The target was a DUF1844 domain-containing protein from unclassified Candidatus Omnitrophota, possibly represented here by a single domain.

Target sequence: MKQDKDIRFTEKKVDSSWKEHIVASQSTDPEPSQQTQKVATSKIFLSLVQSLGIQALMHLGAIPNPMTNETEVNHEAAKEAIDLLMTLRDKTSGNLSPEEQKILDSLLSELQIKFSQSV

Starting minibinder: SAEKLKALAMFNRTAGDPMMRIAEDMGSGDEDLMREMEETFENLMRNFSDFMDEAEEADDDEEEELKDLLRDVMRQSRRLIRLFLRFLQSA

Co-folded model of the target and the binder:
Amino acid sequence: MKQDKDIRFTEKKVDSSWKEHIVASQSTDPEPSQQTQKVATSKIFLSLVQSLGIQALMHLGAIPNPMTNETEVNHEAAKEAIDLLMTLRDKTSGNLSPEEQKILDSLLSELQIKFSQSV
Amino acid sequence: SAEKLKALAMFNRTAGDPMMRIAEDMGSGDEDLMREMEETFENLMRNFSDFMDEAEEADDDEEEELKDLLRDVMRQSRRLIRLFLRFLQSA
Repeated sequence: MKQDKDIRFTEKKVDSSWKEHIVASQSTDPEPSQQTQKVATSKIFLSLVQSLGIQALMHLGAIPNPMTNETEVNHEAAKEAIDLLMTLRDKTSGNLSPEEQKILDSLLSELQIKFSQSV
Repeated sequence: SAEKLKALAMFNRTAGDPMMRIAEDMGSGDEDLMREMEETFENLMRNFSDFMDEAEEADDDEEEELKDLLRDVMRQSRRLIRLFLRFLQSA
């Protein structure tokens, strides 16, 4: 059982890395890997990663649910978001910029650890 | 508070845009799944619009109605996530 008192909208490790990078991407040109027909290096890809990460963290109890103002764990919903993130990583393998790859890998690593601790 | 509920609604609504754009850009998935995704996304947009209209008019006494509308937004968002996952797996 992890710290339920460390509940905030700010994620300790994750929100400093991937959230800040999304904002920086908006101020710099998106640099696509242009190698494939897949979504490789777009702001829309990173915005999806951010949204899924936040939803997964909420469903893992890392941030409170605004409807109850409490942390709640919904393993099914968390797994849905994590599975989508993993599938996106697989489908974009080799087609992401180094920054995009780092953001996605870092987020998934944290989410998978938190998920395993919550089951 | 209404601000936290709005933030959650926004997170669920904004995830829909990239999912639809990525699915459209890929173009090779199951057409029935794509149709279901489009219908679900339209429901998400409608539920989000209903939520935001209520949030603009509501005060603290109407928070439970906002929560009901937010549940609808989240239900559609989760359905879209599941459909998009199936779409990616079929492509």

All structures and binding effects described here were computed, and none was measured.

The first candidate made the changes R21H/I22V in helix 1 of the starting binder, which served as the reference. R21 lay against target I44, and I22 grazed target L48. The result was a large predicted loss. No reliable binding pose emerged, so neither change could be singled out, and the reference was kept.

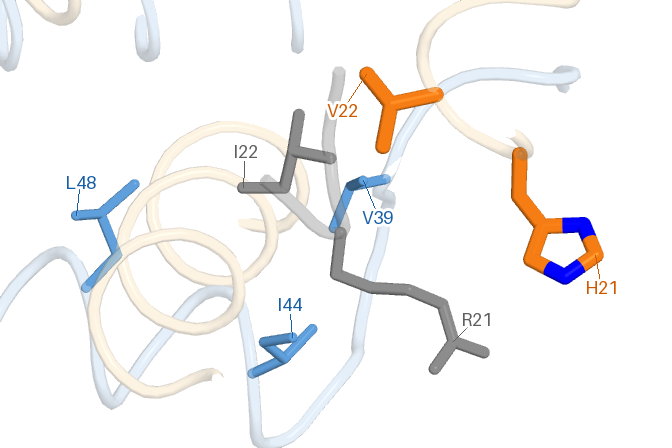
R21H/I22V overlaid on the reference pose near target V39, I44 and L48, with old side chains gray, new ones orange and target residues blue. Throughout, dashed lines are the polar contacts of just the one model drawn; the text counts only contacts that most of the models share.

K4V/I22M/R71V/R78H altered helices 1 and 3. K4 touched target P66, I22 grazed target L48, R71 rested on target M67, and R78 met target A77 while forming a salt bridge with target E80. The modelled interface deteriorated sharply, and the candidate was dropped. Again the pose was too uncertain to interpret, although histidine, being shorter than arginine and mostly uncharged, would be a poor substitute in that salt bridge.

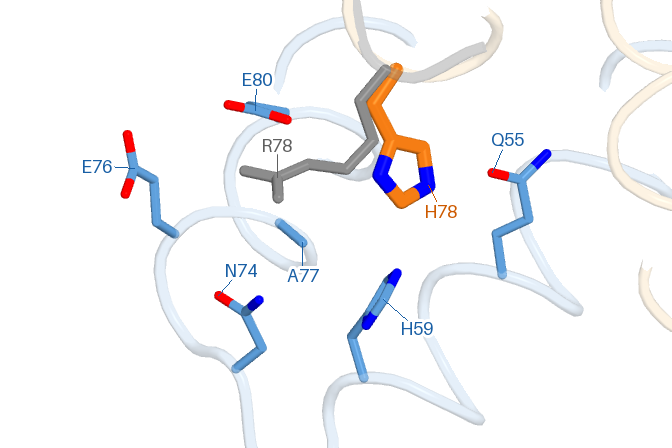
R78H overlaid on the reference pose, with target Q55, H59, E76, A77 and E80.

In helix 1, L8V/A15I replaced a leucine lying on target M58 and P66 and an alanine that only brushed target L48, S51 and Q55. Predicted binding was essentially unchanged, so the reference stood. The binder shifted, with I15 reaching target S51 and L52 while V8 kept only P66. Added packing in one place may have offset its loss in another.

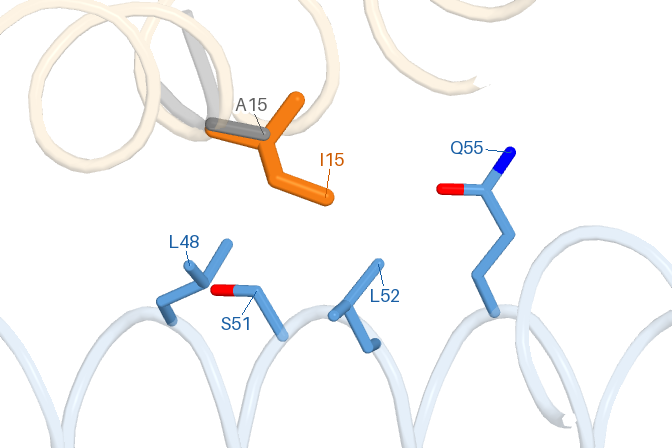
A15I near target L48, S51, L52 and Q55, with the old binder overlaid on the new pose.

The next candidate was K4A/F84M/Q89R. K4 touched target P66; in helix 3, F84 rested on target L84 and Q89 had no lasting contact. The combination was computed to be favorable and became the reference. A4 and M84 kept the same partners, and R89 just reached target D83 and T87. Flexible methionine may have fitted the leucine better than a rigid ring, and arginine brought positive charge near an aspartate, but their contributions could not be separated.

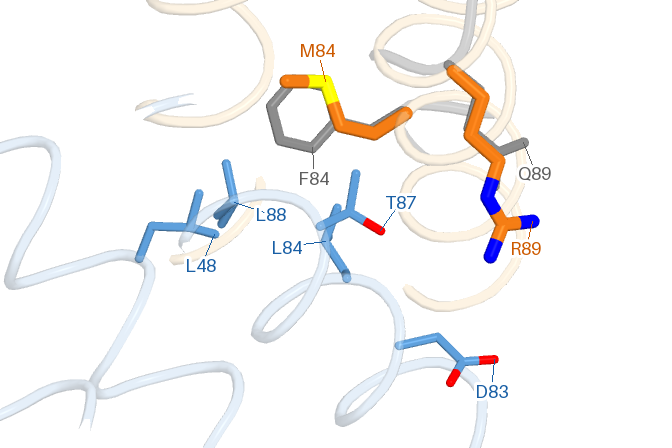
F84M/Q89R with target L48, D83, L84, T87 and L88.

I81L/L85A changed neighboring turns of helix 3, where I81 contacted target L52, E80 and L84, and L85 covered target D83 and L84. This candidate was expected to be a much weaker binder and was discarded. The pose moved, L81 lost target E80, and A85 hardly reached the target. Alanine probably left too much of this surface uncovered, though it was not tested alone.

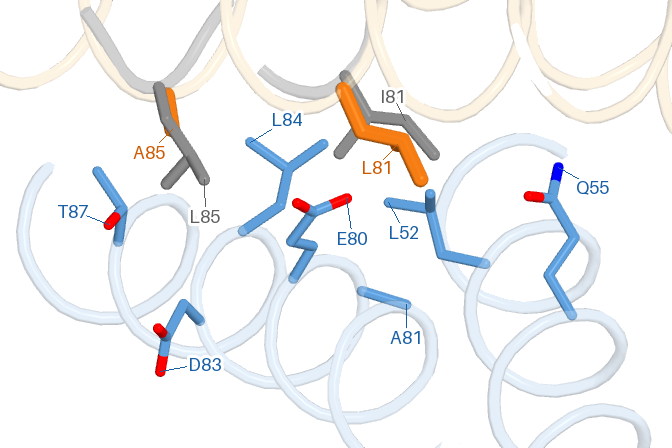
I81L/L85A with target L52, E80, D83, L84 and T87.

P18D/M26I returned to helix 1. P18 sat against target I44 and L48, whereas M26 made no steady contact. The modelled interface improved, and both changes were carried forward. D18 preserved the packing and added hydrogen bonds to target S47 and the backbone of target L48. Binder I22 also settled against target I44, while I26 found no stable partner. The new polar contacts were a plausible source of the gain, as was removing a proline from a helix.

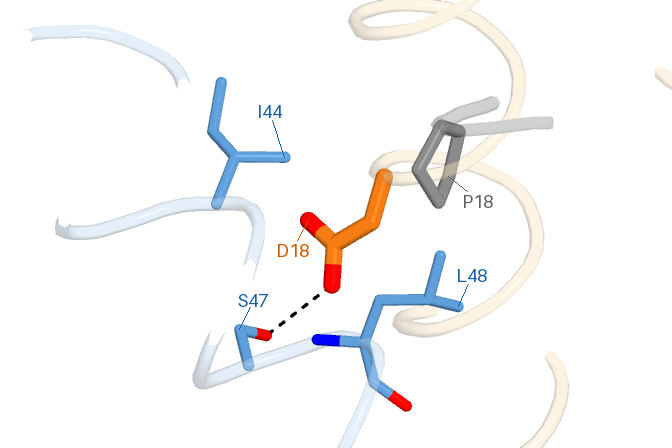
P18D with target I44, S47 and L48.

K67Q/R82M/R89K lay entirely in helix 3. K67 packed against target M67, R82 formed a salt bridge with target E80, and R89 brushed target D83 and T87. The outcome was a predicted loss, leaving the reference in place. Q67 stayed on target M67 and hydrogen-bonded to its backbone, M82 touched E80 without the salt bridge, and K89 grazed target T87 and K91. Reduced positive charge near the target's acidic residues may have contributed.

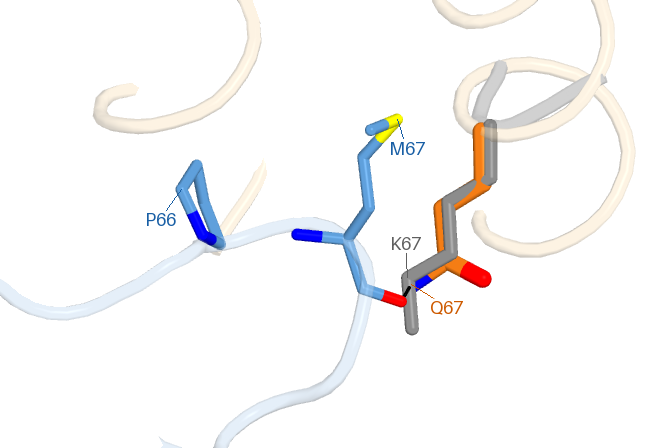
K67Q beside target P66 and M67, with the old binder overlaid on the new pose.

Next came I22V/S28G/I81L/A91I. I22 touched target I44, and I81 lay on target L52, E80 and L84. Of the loop residues, S28 had no steady partner and A91 only skimmed target K91. Expected to be a stronger binder, this candidate became the reference. V22 now met target A40, F45 and L48, L81 added target A81, and I91 packed against target K91 with a backbone hydrogen bond. Helix 1 traded contacts too, with F11 gaining target S51 and Q55, and L8 exchanging target M58 for M67. Since I22V and I81L had each appeared in a heavy predicted loss, their effects seemed to depend on the accompanying changes.

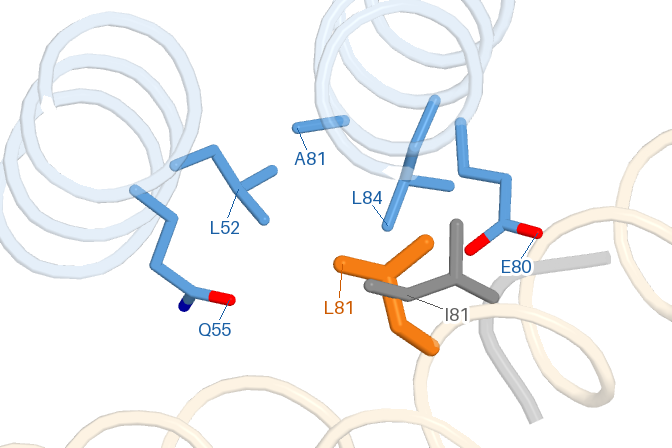
I81L with target L52, Q55, E80, A81 and L84.

In L8I/K67W/L70T/L81R, the first three positions all touched target M67, with L8 also on target P66 and K67 bonded to the M67 backbone. L81 contacted target L52, E80, A81 and L84. The computed effect was neutral, and the reference was retained. All three replacements still met target M67, although W67 lacked the hydrogen bond. R81 kept target L52 and L84 and hydrogen-bonded to target Q55. Arginine's hydrocarbon stem probably stood in for leucine while its tip found a polar partner.

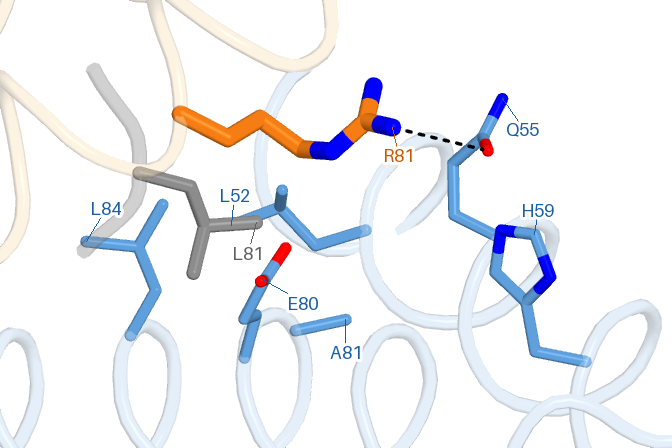
L81R with target L52, Q55, E80, A81 and L84.

V22I/L81I/M84F restored three starting residues. V22 had contacted target A40, F45 and L48; L81, target L52, E80, A81 and L84; and M84, target L84. The reversal was computed to be unfavorable and was not adopted. I22 went back to target I44, I81 lost target A81, and binder F11 lost target S51 and Q55, although F84 added target L88. Side-chain shape therefore seemed to matter more than hydrophobicity alone.

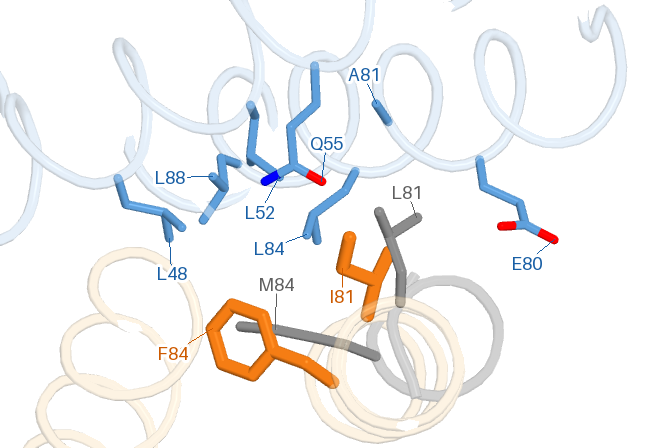
L81I/M84F with target L48, L52, A81, L84 and L88.

F11W/D18T/R21T/L81M mainly concerned helix 1. F11 covered target S51, I54 and Q55, D18 hydrogen-bonded to target S47, R21 touched target I44, and L81 lay between target L52 and the E80–L84 stretch. The modelled interface deteriorated, so the reference held. W11 exchanged target Q55 for Q50, T18 lost the hydrogen bond, T21 stayed on I44, and M81 lost E80. A salt bridge that binder R89 had made with target D83 also disappeared. Any of these differences could have contributed.

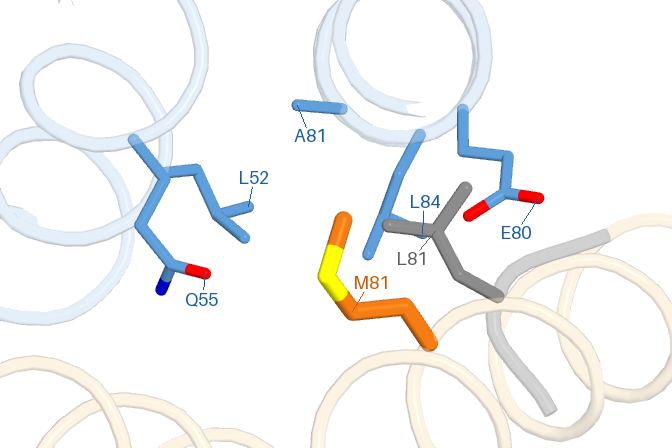
L81M with target L52, Q55, E80, A81 and L84.

R82K/L85H replaced the arginine paired with target E80 and the leucine covering target D83, L84 and T87. There was no clear predicted gain or loss, and neither change was kept. K82 touched E80 without a salt bridge, and binder R89 lost its bridge to D83. H85, however, retained all of leucine's partners and hydrogen-bonded to T87, which may have compensated. Position 85 apparently accepted a polar side chain large enough to reach the target.

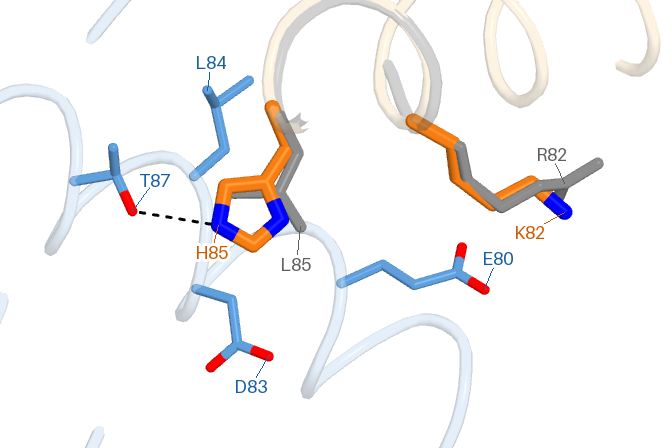
R82K/L85H with target E80, D83, L84 and T87.

A4G/F11Y/I26R fell within helix 1. A4 grazed target P66, F11 lay across target S51, I54 and Q55, and I26 brushed target K38, L88 and T92. The candidate was expected to be a weaker binder and was set aside. G4 still grazed P66, but Y11 kept only I54, R26 had no steady partner, and binder V22 lost target F45 and L48. As with tryptophan, a larger side chain at position 11 may have fitted less well, though glycine could also have loosened the helix.

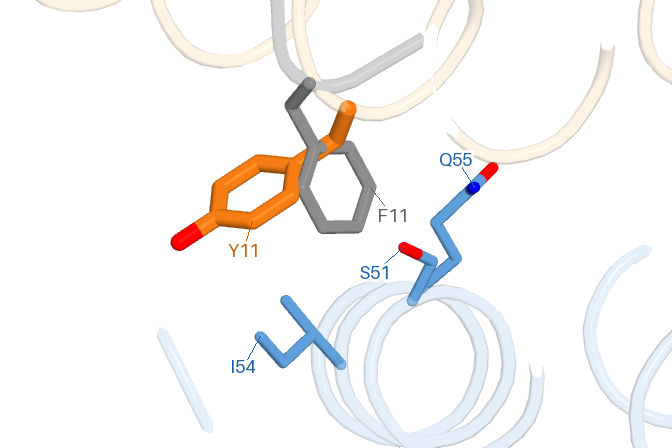
F11Y with target S51, I54 and Q55.

R21E/M84F changed the arginine on target I44 and the methionine on target L84. A large predicted loss followed, and the reference remained. Both new residues kept those partners, and F84 added target L88, while binder V22 lost target F45 and binder I91 lost its packing on target K91. These contacts hardly explained so large an effect. Reversing the charge near binder D18 and D25 may have been costly, and F84 had now featured in two unfavorable candidates.

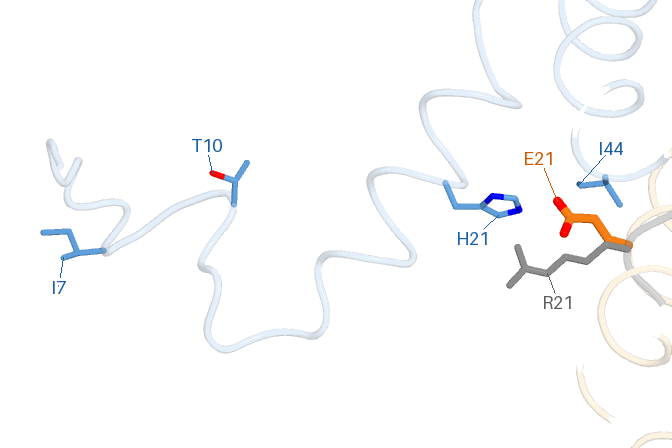
R21E with target I7, T10, H21 and I44.

L8Y/N12L/R21H involved L8, on target P66 and M67; N12, without a steady partner; and R21, on target I44. The modelled interface was about as good as before, and the changes were not retained. Y8 swapped target M67 for M58, L12 grazed target Q55, and H21 stayed on I44. Histidine was thus tolerated at position 21 in this setting, suggesting that a positive charge was not essential there.

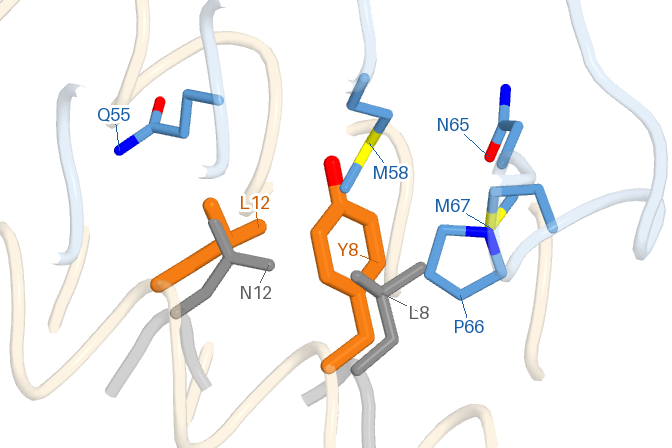
L8Y/N12L with target Q55, M58, N65, P66 and M67.

In L8F/L85K/I91A, L8 had touched target P66 and M67, L85 had covered target D83, L84 and T87, and I91 had packed and hydrogen-bonded with target K91. Predicted binding stayed about level, so the reference was unchanged. F8 added target M58, K85 gave up L84 and T87 but took over the D83 salt bridge from binder R89, and A91 only skimmed K91. Gains and losses may have roughly cancelled.

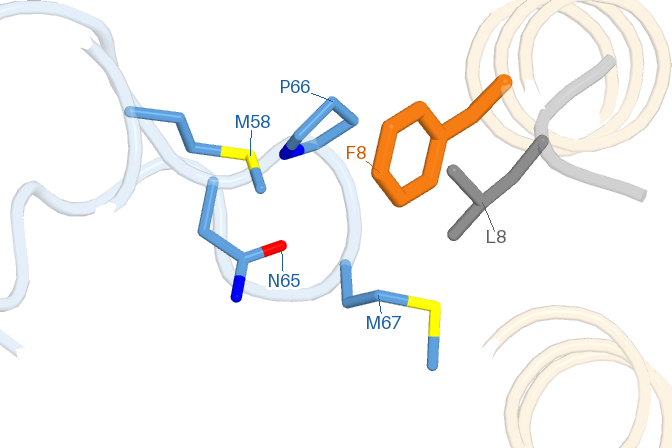
L8F with target M58, N65, P66 and M67.

The best design was therefore the one produced by I22V/S28G/I81L/A91I, which also carried K4A/F84M/Q89R and P18D/M26I. It had a confidently modelled interface and was expected to be a much stronger binder than the start.

Final sequence: SAEALKALAMFNRTAGDDMMRVAEDIGGGDEDLMREMEETFENLMRNFSDFMDEAEEADDDEEEELKDLLRDVMRQSRRLLRLMLRFLRSI

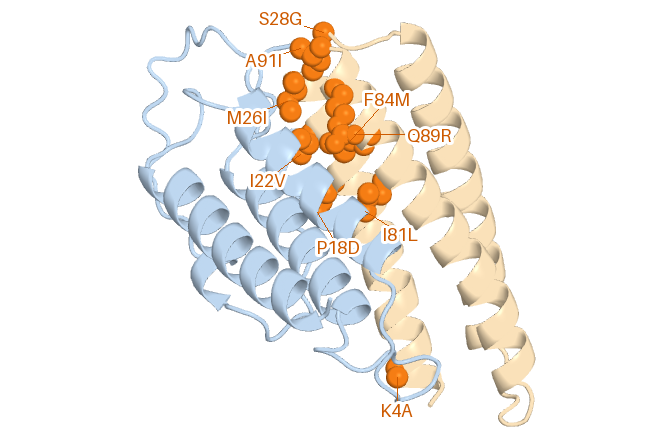
The final complex, with the target pale blue, the binder pale orange and side chains that differ from the start as orange spheres.

For this target, the predictions favored two helices presenting well-fitted hydrophobic side chains with polar partners alongside, although every change was tested in combination. On binder helix 1, they favored phenylalanine at 11 against target S51, I54 and Q55, aspartate at 18 to hydrogen-bond with target S47, and a compact valine at 22 against target A40, F45 and L48. Position 8, facing target P66 and M67, accepted aliphatic and aromatic residues alike.

On binder helix 3, the favored core was leucine at 81, methionine at 84 and a substantial side chain at 85, all meeting target L84. Arginine was tolerated at 81, as were histidine and lysine at 85, each finding a polar partner. Arginines at 78, 82 and 89 complemented target E80 and D83, though the salt bridges from 82 and 89 could be lost without a net predicted cost in some combinations. The predictions argued against combinations with alanine at 85, glutamate at 21, larger aromatics at 11 or a return to phenylalanine at 84.